Side-chain swaps in a minibinder against a MoaB/Mog domain protein

The target is a MoaB/Mog domain-containing protein from Collinsella.

Target sequence: MDISFAVITCSDTRDLTRDEAGAALKRLVLEAGWSVASHVVVKDEQEQIALAIVDACDQVDADIVITCGGTGLSLRDVTPEATRSVCDRDVPGIAEAMRAYSMTKTRRAMLSRAVCMQRGRHLVINFPGSTKAALECWEGISDQLEHACKMTAGCGH

Starting binder sequence: RPDRYQIKFRYKGERYVIYRFDDYPDSTAFVRNIDTYESEIFDDLSEALAKYKDAEDVELKKLQ

Co-folded model of the target and the binder:
Amino acid sequence: MDISFAVITCSDTRDLTRDEAGAALKRLVLEAGWSVASHVVVKDEQEQIALAIVDACDQVDADIVITCGGTGLSLRDVTPEATRSVCDRDVPGIAEAMRAYSMTKTRRAMLSRAVCMQRGRHLVINFPGSTKAALECWEGISDQLEHACKMTAGCGH
Amino acid sequence: RPDRYQIKFRYKGERYVIYRFDDYPDSTAFVRNIDTYESEIFDDLSEALAKYKDAEDVELKKLQ
């Protein structure tokens, strides 16, 4: 099945021309045979991130929304809080699996505050901001994404 | 939760949507051009409204 993604990079310093991690995630989506409907960069501001998630779900109508960055312990890292503010249902198993897989690569993964949630039929997944960590998280969970979309009832279009 | 809104409109022949929380004047606005998929964030909704002041076909919808 084709799965449509939106990528939201959360960074005070990156823009679309300098978003290595976002570009790498887009490449992985395309290599899986899926599509990327939107790629935006927002600052590490809760309101900007939350509105970008709403746009990705409600206007772009992506099946899966990936955020990239803002999941650590810095006071500027607010992506989990932004995600919770506009999503309805927690999907703790995906975030747990991402951390568990990343722990096999680095114990720093225990410091991740990443969440996964649903907004209606849309799955919103927080990825870390570094290219290496983001690719490792993708490796850890990408095999479940097609099934997850089938389960949400709207993704089979 | 604060109230959330979308405002759809047409401006210079192209279709747009603005997303915002709360109706306070100093809130962030995320703007998507529906026809080109370009987006823009304004730190203040009043800046977005000023840019698109001649918009037509304005439709406001409260989001769930």

Every structure and outcome here is a computed prediction, untested by experiment.

1. The first mutant carries Ser39Tyr, in strand 4 of the binder, where serine only grazes target Val40. It comes out far ahead of the starting design in the prediction and becomes the parent, the design on which further swaps are made. Tyr39 lies against target Leu16 and Val40 and hydrogen-bonds to the backbone of Val41. The ring probably covers a nonpolar patch that serine is too short to reach, while its hydroxyl finds a polar partner.

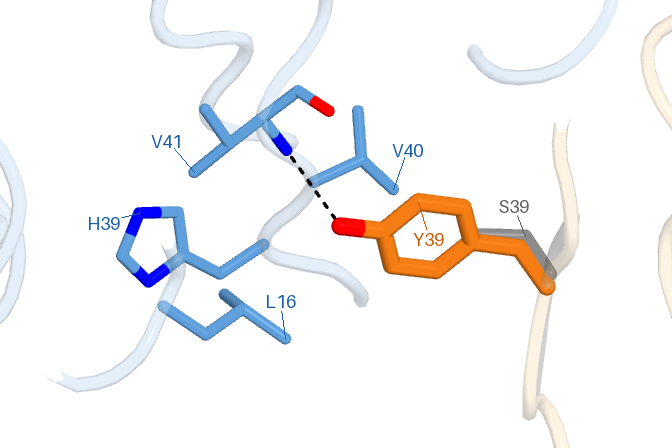
Ser39Tyr, with the old side chain in gray, the new one in orange, and target Leu16, His39, Val40 and Val41 in blue. Only one of the repeated predictions is pictured each time, with dashes for its possible hydrogen bonds; the text goes by what most predictions agree on, which may be fewer bonds.

2. Arg32Ile replaces a strand 3 arginine that rests against target Asp55, forms a salt bridge with it and hydrogen-bonds to Ser38. The swap is predicted to impair binding severely, and the parent stays. The mutant cannot be placed reliably on the target. Isoleucine has neither a charge nor a side-chain hydrogen-bond donor, so the loss of these polar links is the likely cause.

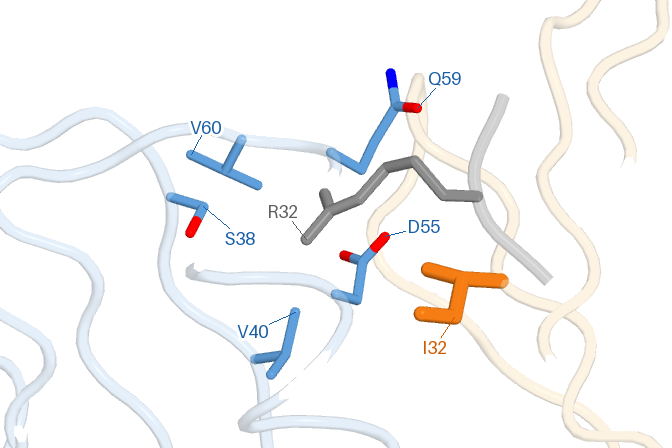
Arg32Ile beside target Ser38, Val40, Asp55 and Gln59.

3. Tyr19Lys and Ile41Glu come together. Tyr19, in strand 2, lies along a target helix at Leu51, Val54, Asp55 and Gln59, while Ile41, in strand 4, touches target Val42 and Gln48. The pair is expected to hurt badly and is dropped. No dependable binding arrangement emerges. Both swaps put a charge against partly nonpolar surface, where shedding water would be costly, but their shares of the loss cannot be separated.

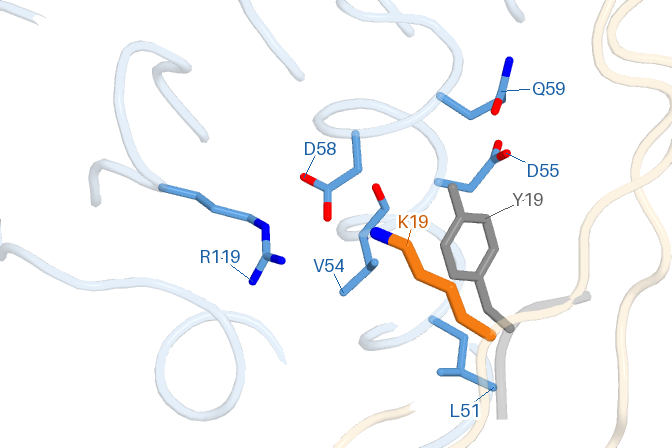
Tyr19Lys, laid onto the parent's pose, with target Leu51, Val54, Asp55 and Gln59.

4. Tyr19Phe removes the hydroxyl from the same helix-facing ring, and Ser46Ala alters a residue in the binder's own helix that has no lasting target contact. This mutant falls far behind in the prediction and is set aside. Its position on the target is uncertain, so contacts cannot explain why such modest changes cost so much, or which is responsible.

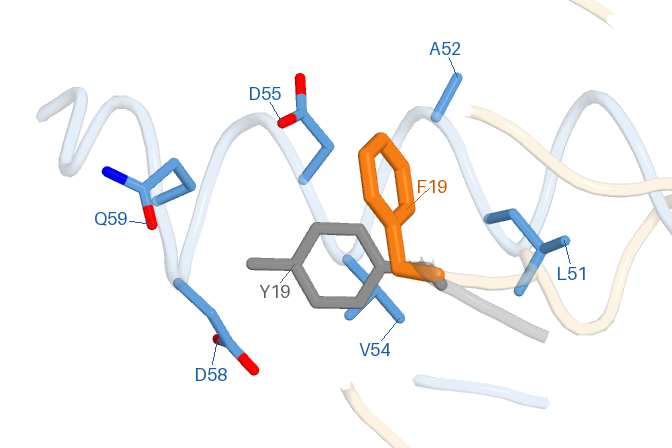
Tyr19Phe, superimposed on the parent's pose, near target Leu51, Val54, Asp55 and Gln59.

5. Asp43Ser changes a binder loop residue that just brushes target Gln48. Predicted binding is essentially unchanged, and the parent keeps its aspartate. Ser43 makes no persistent contact, although elsewhere binder Thr28 gains one with target Leu51. Position 43 seems too peripheral for the loss of its charge to matter.

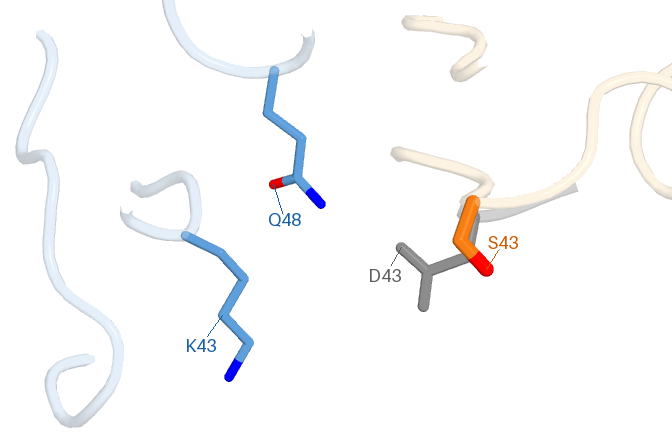
Asp43Ser near target Lys43 and Gln48.

6. Ile41Lys, on its own, replaces the strand 4 side chain that sits against target Val42 and Gln48. It is expected to hurt greatly, so Ile41 stays. The modelled complex becomes unreliable. A plausible reading is that this spot needs nonpolar cover and accepts charge poorly, which would also fit the glutamate in mutant 3.

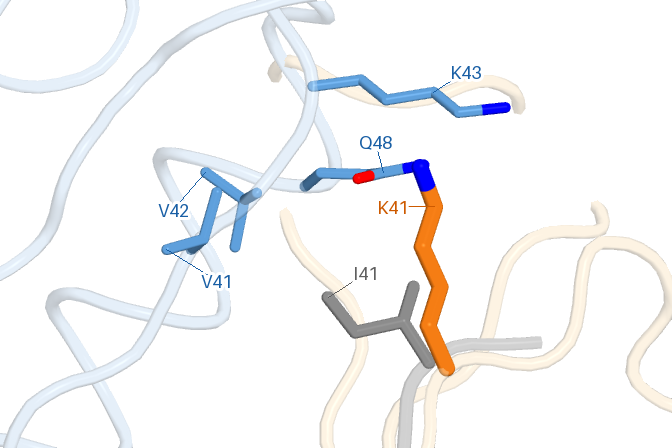
Ile41Lys, laid onto the parent's pose, with target Val41, Val42, Lys43 and Gln48.

7. Phe30Lys and Tyr39Met exchange two rings for flexible chains. Phe30, in strand 3, covers target Leu51, Ala52 and Asp55, and Tyr39 meets target Leu16, Val40 and the Val41 backbone. The prediction puts the mutant far behind, and neither swap is kept. It has no well-defined placement. Lysine could in principle pair with Asp55 but is probably a poor cover for Leu51 and Ala52, and methionine lacks the tyrosine's hydroxyl. Either change could account for the loss.

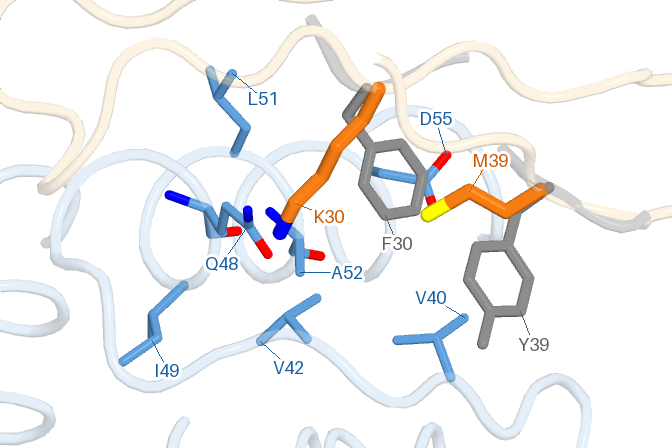
Phe30Lys and Tyr39Met, overlaid on the parent's pose, with target Val40, Leu51, Ala52 and Asp55.

8. Tyr19Phe is now paired with Arg20Phe, its neighbor in strand 2. Tyr19 spans target Leu51, Val54, Asp55 and Gln59, whereas Arg20 hardly reaches Leu51. The pair is predicted to improve binding, and this mutant becomes the parent. Phe19 keeps the tyrosine's contacts, and Phe20 remains marginal. Binder Thr28 gains contact with target Leu51, while binder Asp23 comes near the like charge of target Glu47. These contacts do not clearly explain the gain or assign it to either swap. The hydroxyl at position 19 does appear dispensable, which suggests that mutant 4 suffers from Ser46Ala or from that particular combination.

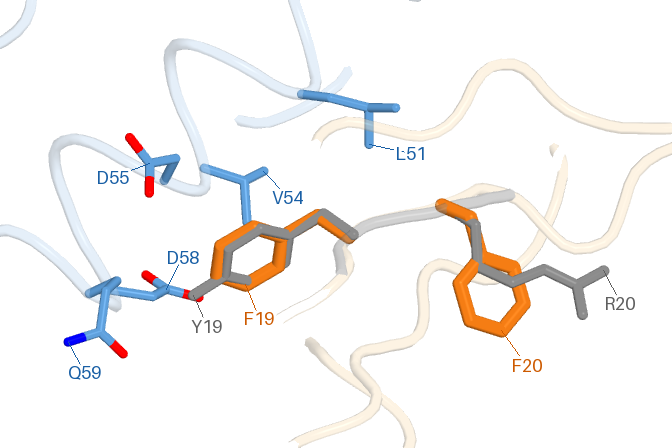
Tyr19Phe and Arg20Phe with target Leu51, Val54, Asp55, Asp58 and Gln59.

9. Phe19Ile replaces the ring lying along the target helix, and Ile34Gln changes a binder loop residue. Both old side chains touch target Gln59. The mutant comes out behind in the prediction and is not carried forward. Ile19 still meets target Leu51, Val54 and Asp55 but loses Gln59, which Gln34 only skims. Thinner packing around that glutamine may be the cost, and both swaps could contribute.

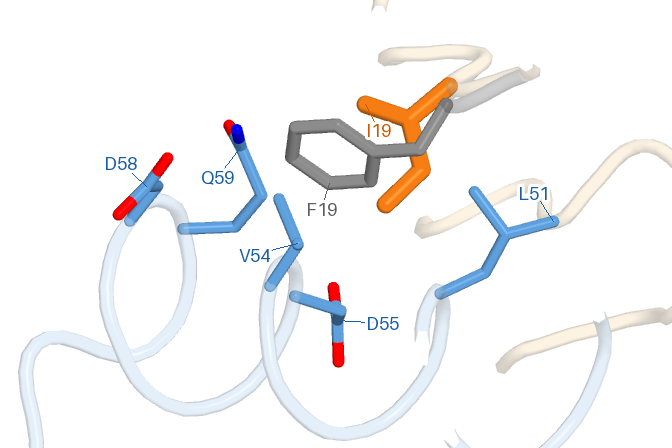
Phe19Ile with target Leu51, Val54, Asp55 and Gln59.

10. Ala29Leu enlarges a strand 3 residue that has only glancing contact with target Leu51. It is predicted to impair binding sharply, and alanine is retained. Leucine engages Leu51 no more closely. Binder Arg1 loses its contact with target Ser85, while binder Thr28 gains packing and a backbone hydrogen bond with target Glu47. These shifts leave the size of the loss unexplained, though the extra bulk may disturb the binder's own fold.

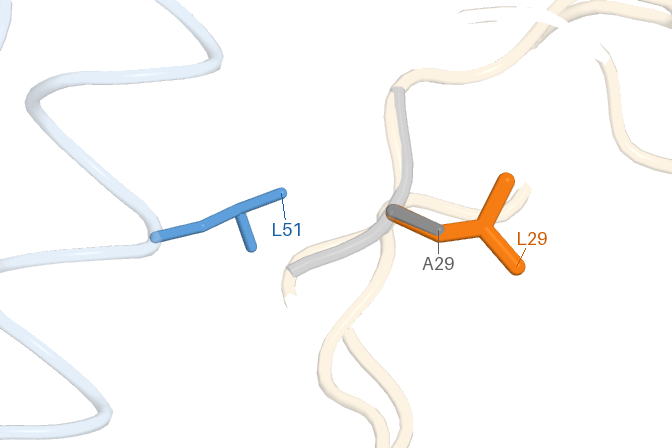
Ala29Leu near target Leu51.

11. Phe30Ser shrinks the side chain over target Leu51, Ala52 and Asp55, and Tyr39Leu replaces the ring at target Leu16, Val40 and Val41. Together they are expected to hurt a great deal, and the parent stands. Ser30 retains only Leu51, and Leu39 only Val40, without the backbone hydrogen bond. Elsewhere, binder Phe21 trades target Glu47 for Val86, binder Thr28 meets Glu47, and binder Arg1 bonds to the backbone of target Cys87. As in mutant 7, the lost aromatic coverage is the likely problem, though neither position is tested alone.

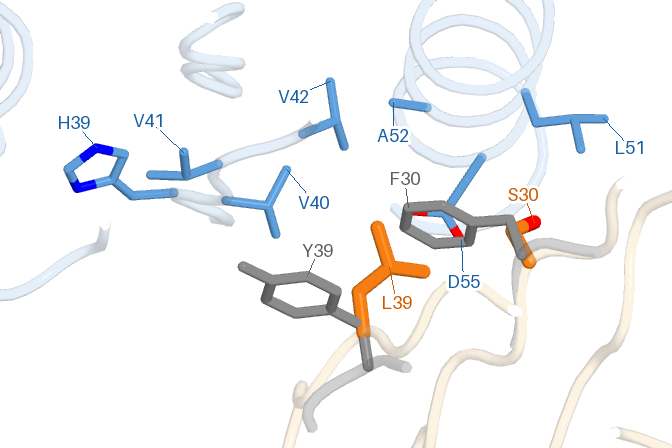
Phe30Ser and Tyr39Leu with target Val40, Val41, Leu51, Ala52 and Asp55.

12. Tyr37Trp puts a larger ring in strand 4, where tyrosine lightly touches target Ala37. The mutant comes out about level in the prediction, so Tyr37 remains. Trp37 hydrogen-bonds to the backbone of Ala37 and leans on target Val60, and binder Thr28 adds packing and a backbone hydrogen bond with target Glu47. Added contacts need not bring a net benefit, perhaps because they replace equally good interactions with water.

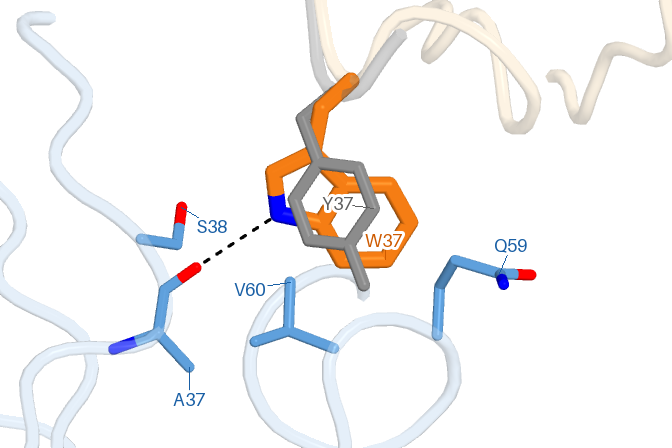
Tyr37Trp with target Ala37, Ser38, Gln59 and Val60.

13. Val17Arg accompanies Tyr37Trp in this mutant. Val17, in strand 2, rests on target Gln59, and Tyr37 sits at the fringe of target Ala37. A large loss of binding is predicted, and both swaps are discarded. Trp37 makes the same contacts as before, while Arg17 scarcely meets Gln59. Since the tryptophan alone is neutral, the arginine is the probable cause. Its long, charged side chain may fit poorly where a compact one sits comfortably.

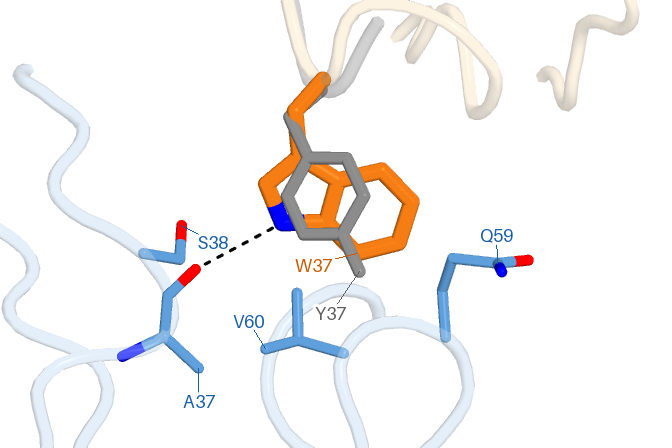
Tyr37Trp in the double mutant, with target Ala37, Ser38, Gln59 and Val60.

14. Arg32Asn substitutes a short, neutral amide for the arginine that links target Ser38 and Asp55. The mutant lands far behind in the prediction, and Arg32 stays. As with isoleucine, no trustworthy complex results. Polarity alone is apparently insufficient, and the site seems to need arginine's reach, its positive charge, or both.

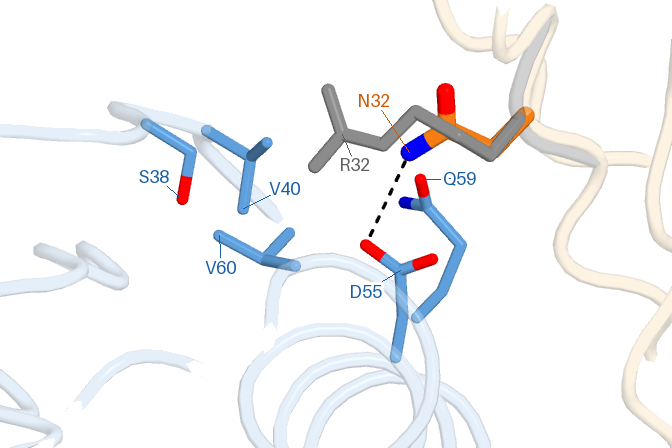
Arg32Asn beside target Ser38, Val40, Asp55 and Gln59.

15. Arg4Val is combined with Asp44Thr. Arg4, in strand 1, hydrogen-bonds to the backbone of target Ser85 and touches Val86, while Asp44 lies in a binder loop with no regular target partner. The pair is expected to help substantially, and the mutant becomes the parent. Val4 settles against target Val54, and Thr44 stays out of contact. Binder Arg1 gives up a hydrogen bond to the Ser85 backbone, gaining one to the backbone of target Cys87 and a salt bridge with Asp88. Binder Pro2 now rests on Ser85. A compact nonpolar contact and a better-seated amino terminus could explain the gain, although a contribution from Asp44Thr cannot be excluded.

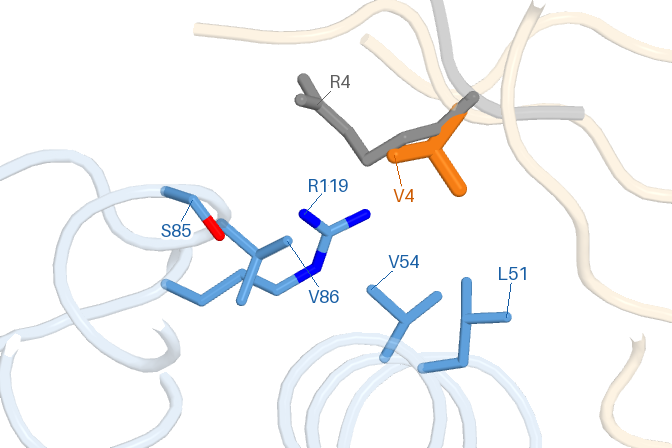
Arg4Val with target Leu51, Val54, Ser85, Val86 and Arg119.

16. Arg1Gln alters the terminal residue that engages target Ser85, Cys87 and Asp88, and Phe30Tyr adds a hydroxyl to the ring over target Leu51, Ala52 and Asp55. The prediction shows little difference, and the parent is kept. Gln1 loses the salt bridge but stays against Ser85 and hydrogen-bonds to the backbones of target Arg84 and Cys87. Tyr30 preserves the ring's contacts and adds a hydrogen bond to Asp55. Each swap may be harmless, or their effects may cancel.

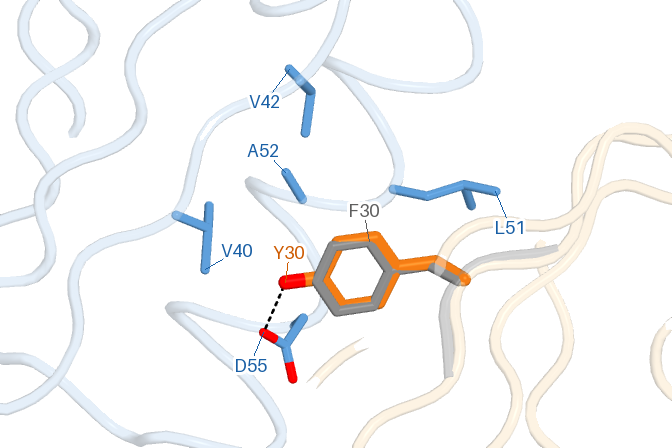
Phe30Tyr with target Val40, Val42, Leu51, Ala52 and Asp55.

17. Val4Arg restores arginine at the position touching target Val54, and Phe19His puts a smaller, polar ring where phenylalanine spans target Leu51, Val54, Asp55 and Gln59. The combination is predicted to impair binding and is not adopted. Arg4 sits near the like charge of target Arg119. His19 keeps Leu51 and hydrogen-bonds to Asp55 but loses Val54 and Gln59. Binder Pro2 and Gln64 also lose their links to target Ser85, and binder Thr28 its packing with target Glu47. Charge repulsion and the uncovering of Val54 are plausible causes, and neither swap can be singled out.

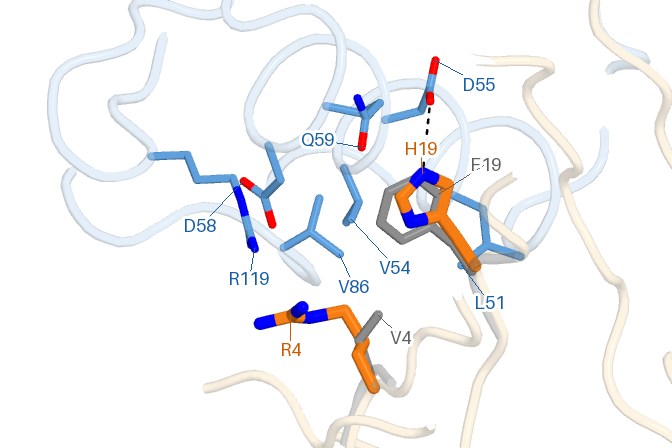
Phe19His and Val4Arg with target Leu51, Val54, Asp55, Gln59 and Arg119.

18. Val17Ser places a small polar residue where valine contacts target Gln59. It is expected neither to help nor to hurt appreciably, and Val17 remains. Ser17 still touches Gln59, which gains a hydrogen bond from binder Gln6, while binder Phe19 exchanges target Leu51 for Asp58. Set beside mutant 13, this suggests that being small and uncharged matters more at position 17 than being nonpolar.

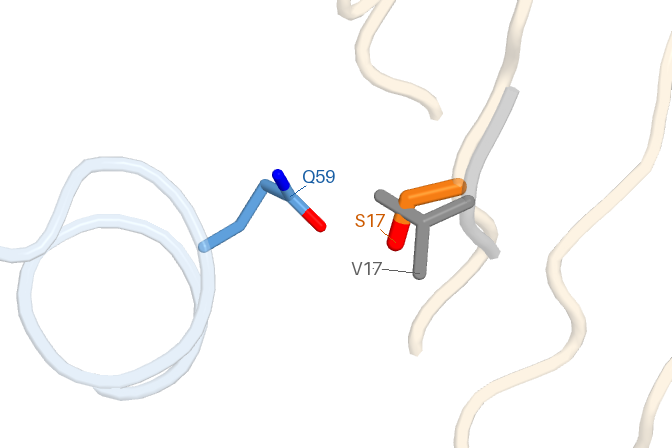
Val17Ser beside target Gln59.

The best design overall is mutant 15, which comes out far ahead of the starting binder in the prediction. It carries Arg4Val, Tyr19Phe, Arg20Phe, Ser39Tyr and Asp44Thr.

Final binder sequence: RPDVYQIKFRYKGERYVIFFFDDYPDSTAFVRNIDTYEYEIFDTLSEALAKYKDAEDVELKKLQ

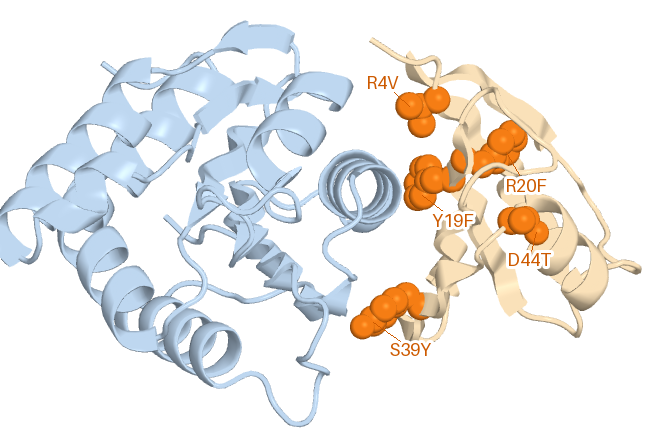
The final complex, with the target in pale blue, the binder in pale orange and the side chains that differ from the start as orange spheres.

The predictions favor a binder whose strands lay aromatic rings over the target helix from Leu51 to Gln59 and over the neighboring strand. On the binder, that means phenylalanine at 19, phenylalanine or perhaps tyrosine at 30, and tyrosine at 39 to cover target Leu16 and Val40 and bond to the Val41 backbone. Alongside the rings, they favor binder Arg32 reaching target Asp55 and Ser38, nonpolar Ile41 against target Val42, and a small, uncharged residue at 17. Paired swaps also support valine at 4 against target Val54, with the binder's amino terminus lying along target Ser85 to Asp88.

The predictions argue against charge at binder position 41, shorter neutral replacements for Arg32, arginine at 17 and extra bulk at 29. Less directly, they count against giving up the phenylalanine or tyrosine rings at 19, 30 and 39, and against Ser46Ala. The swaps tried alone at the peripheral positions 37 and 43 make little predicted difference, even where they add contacts.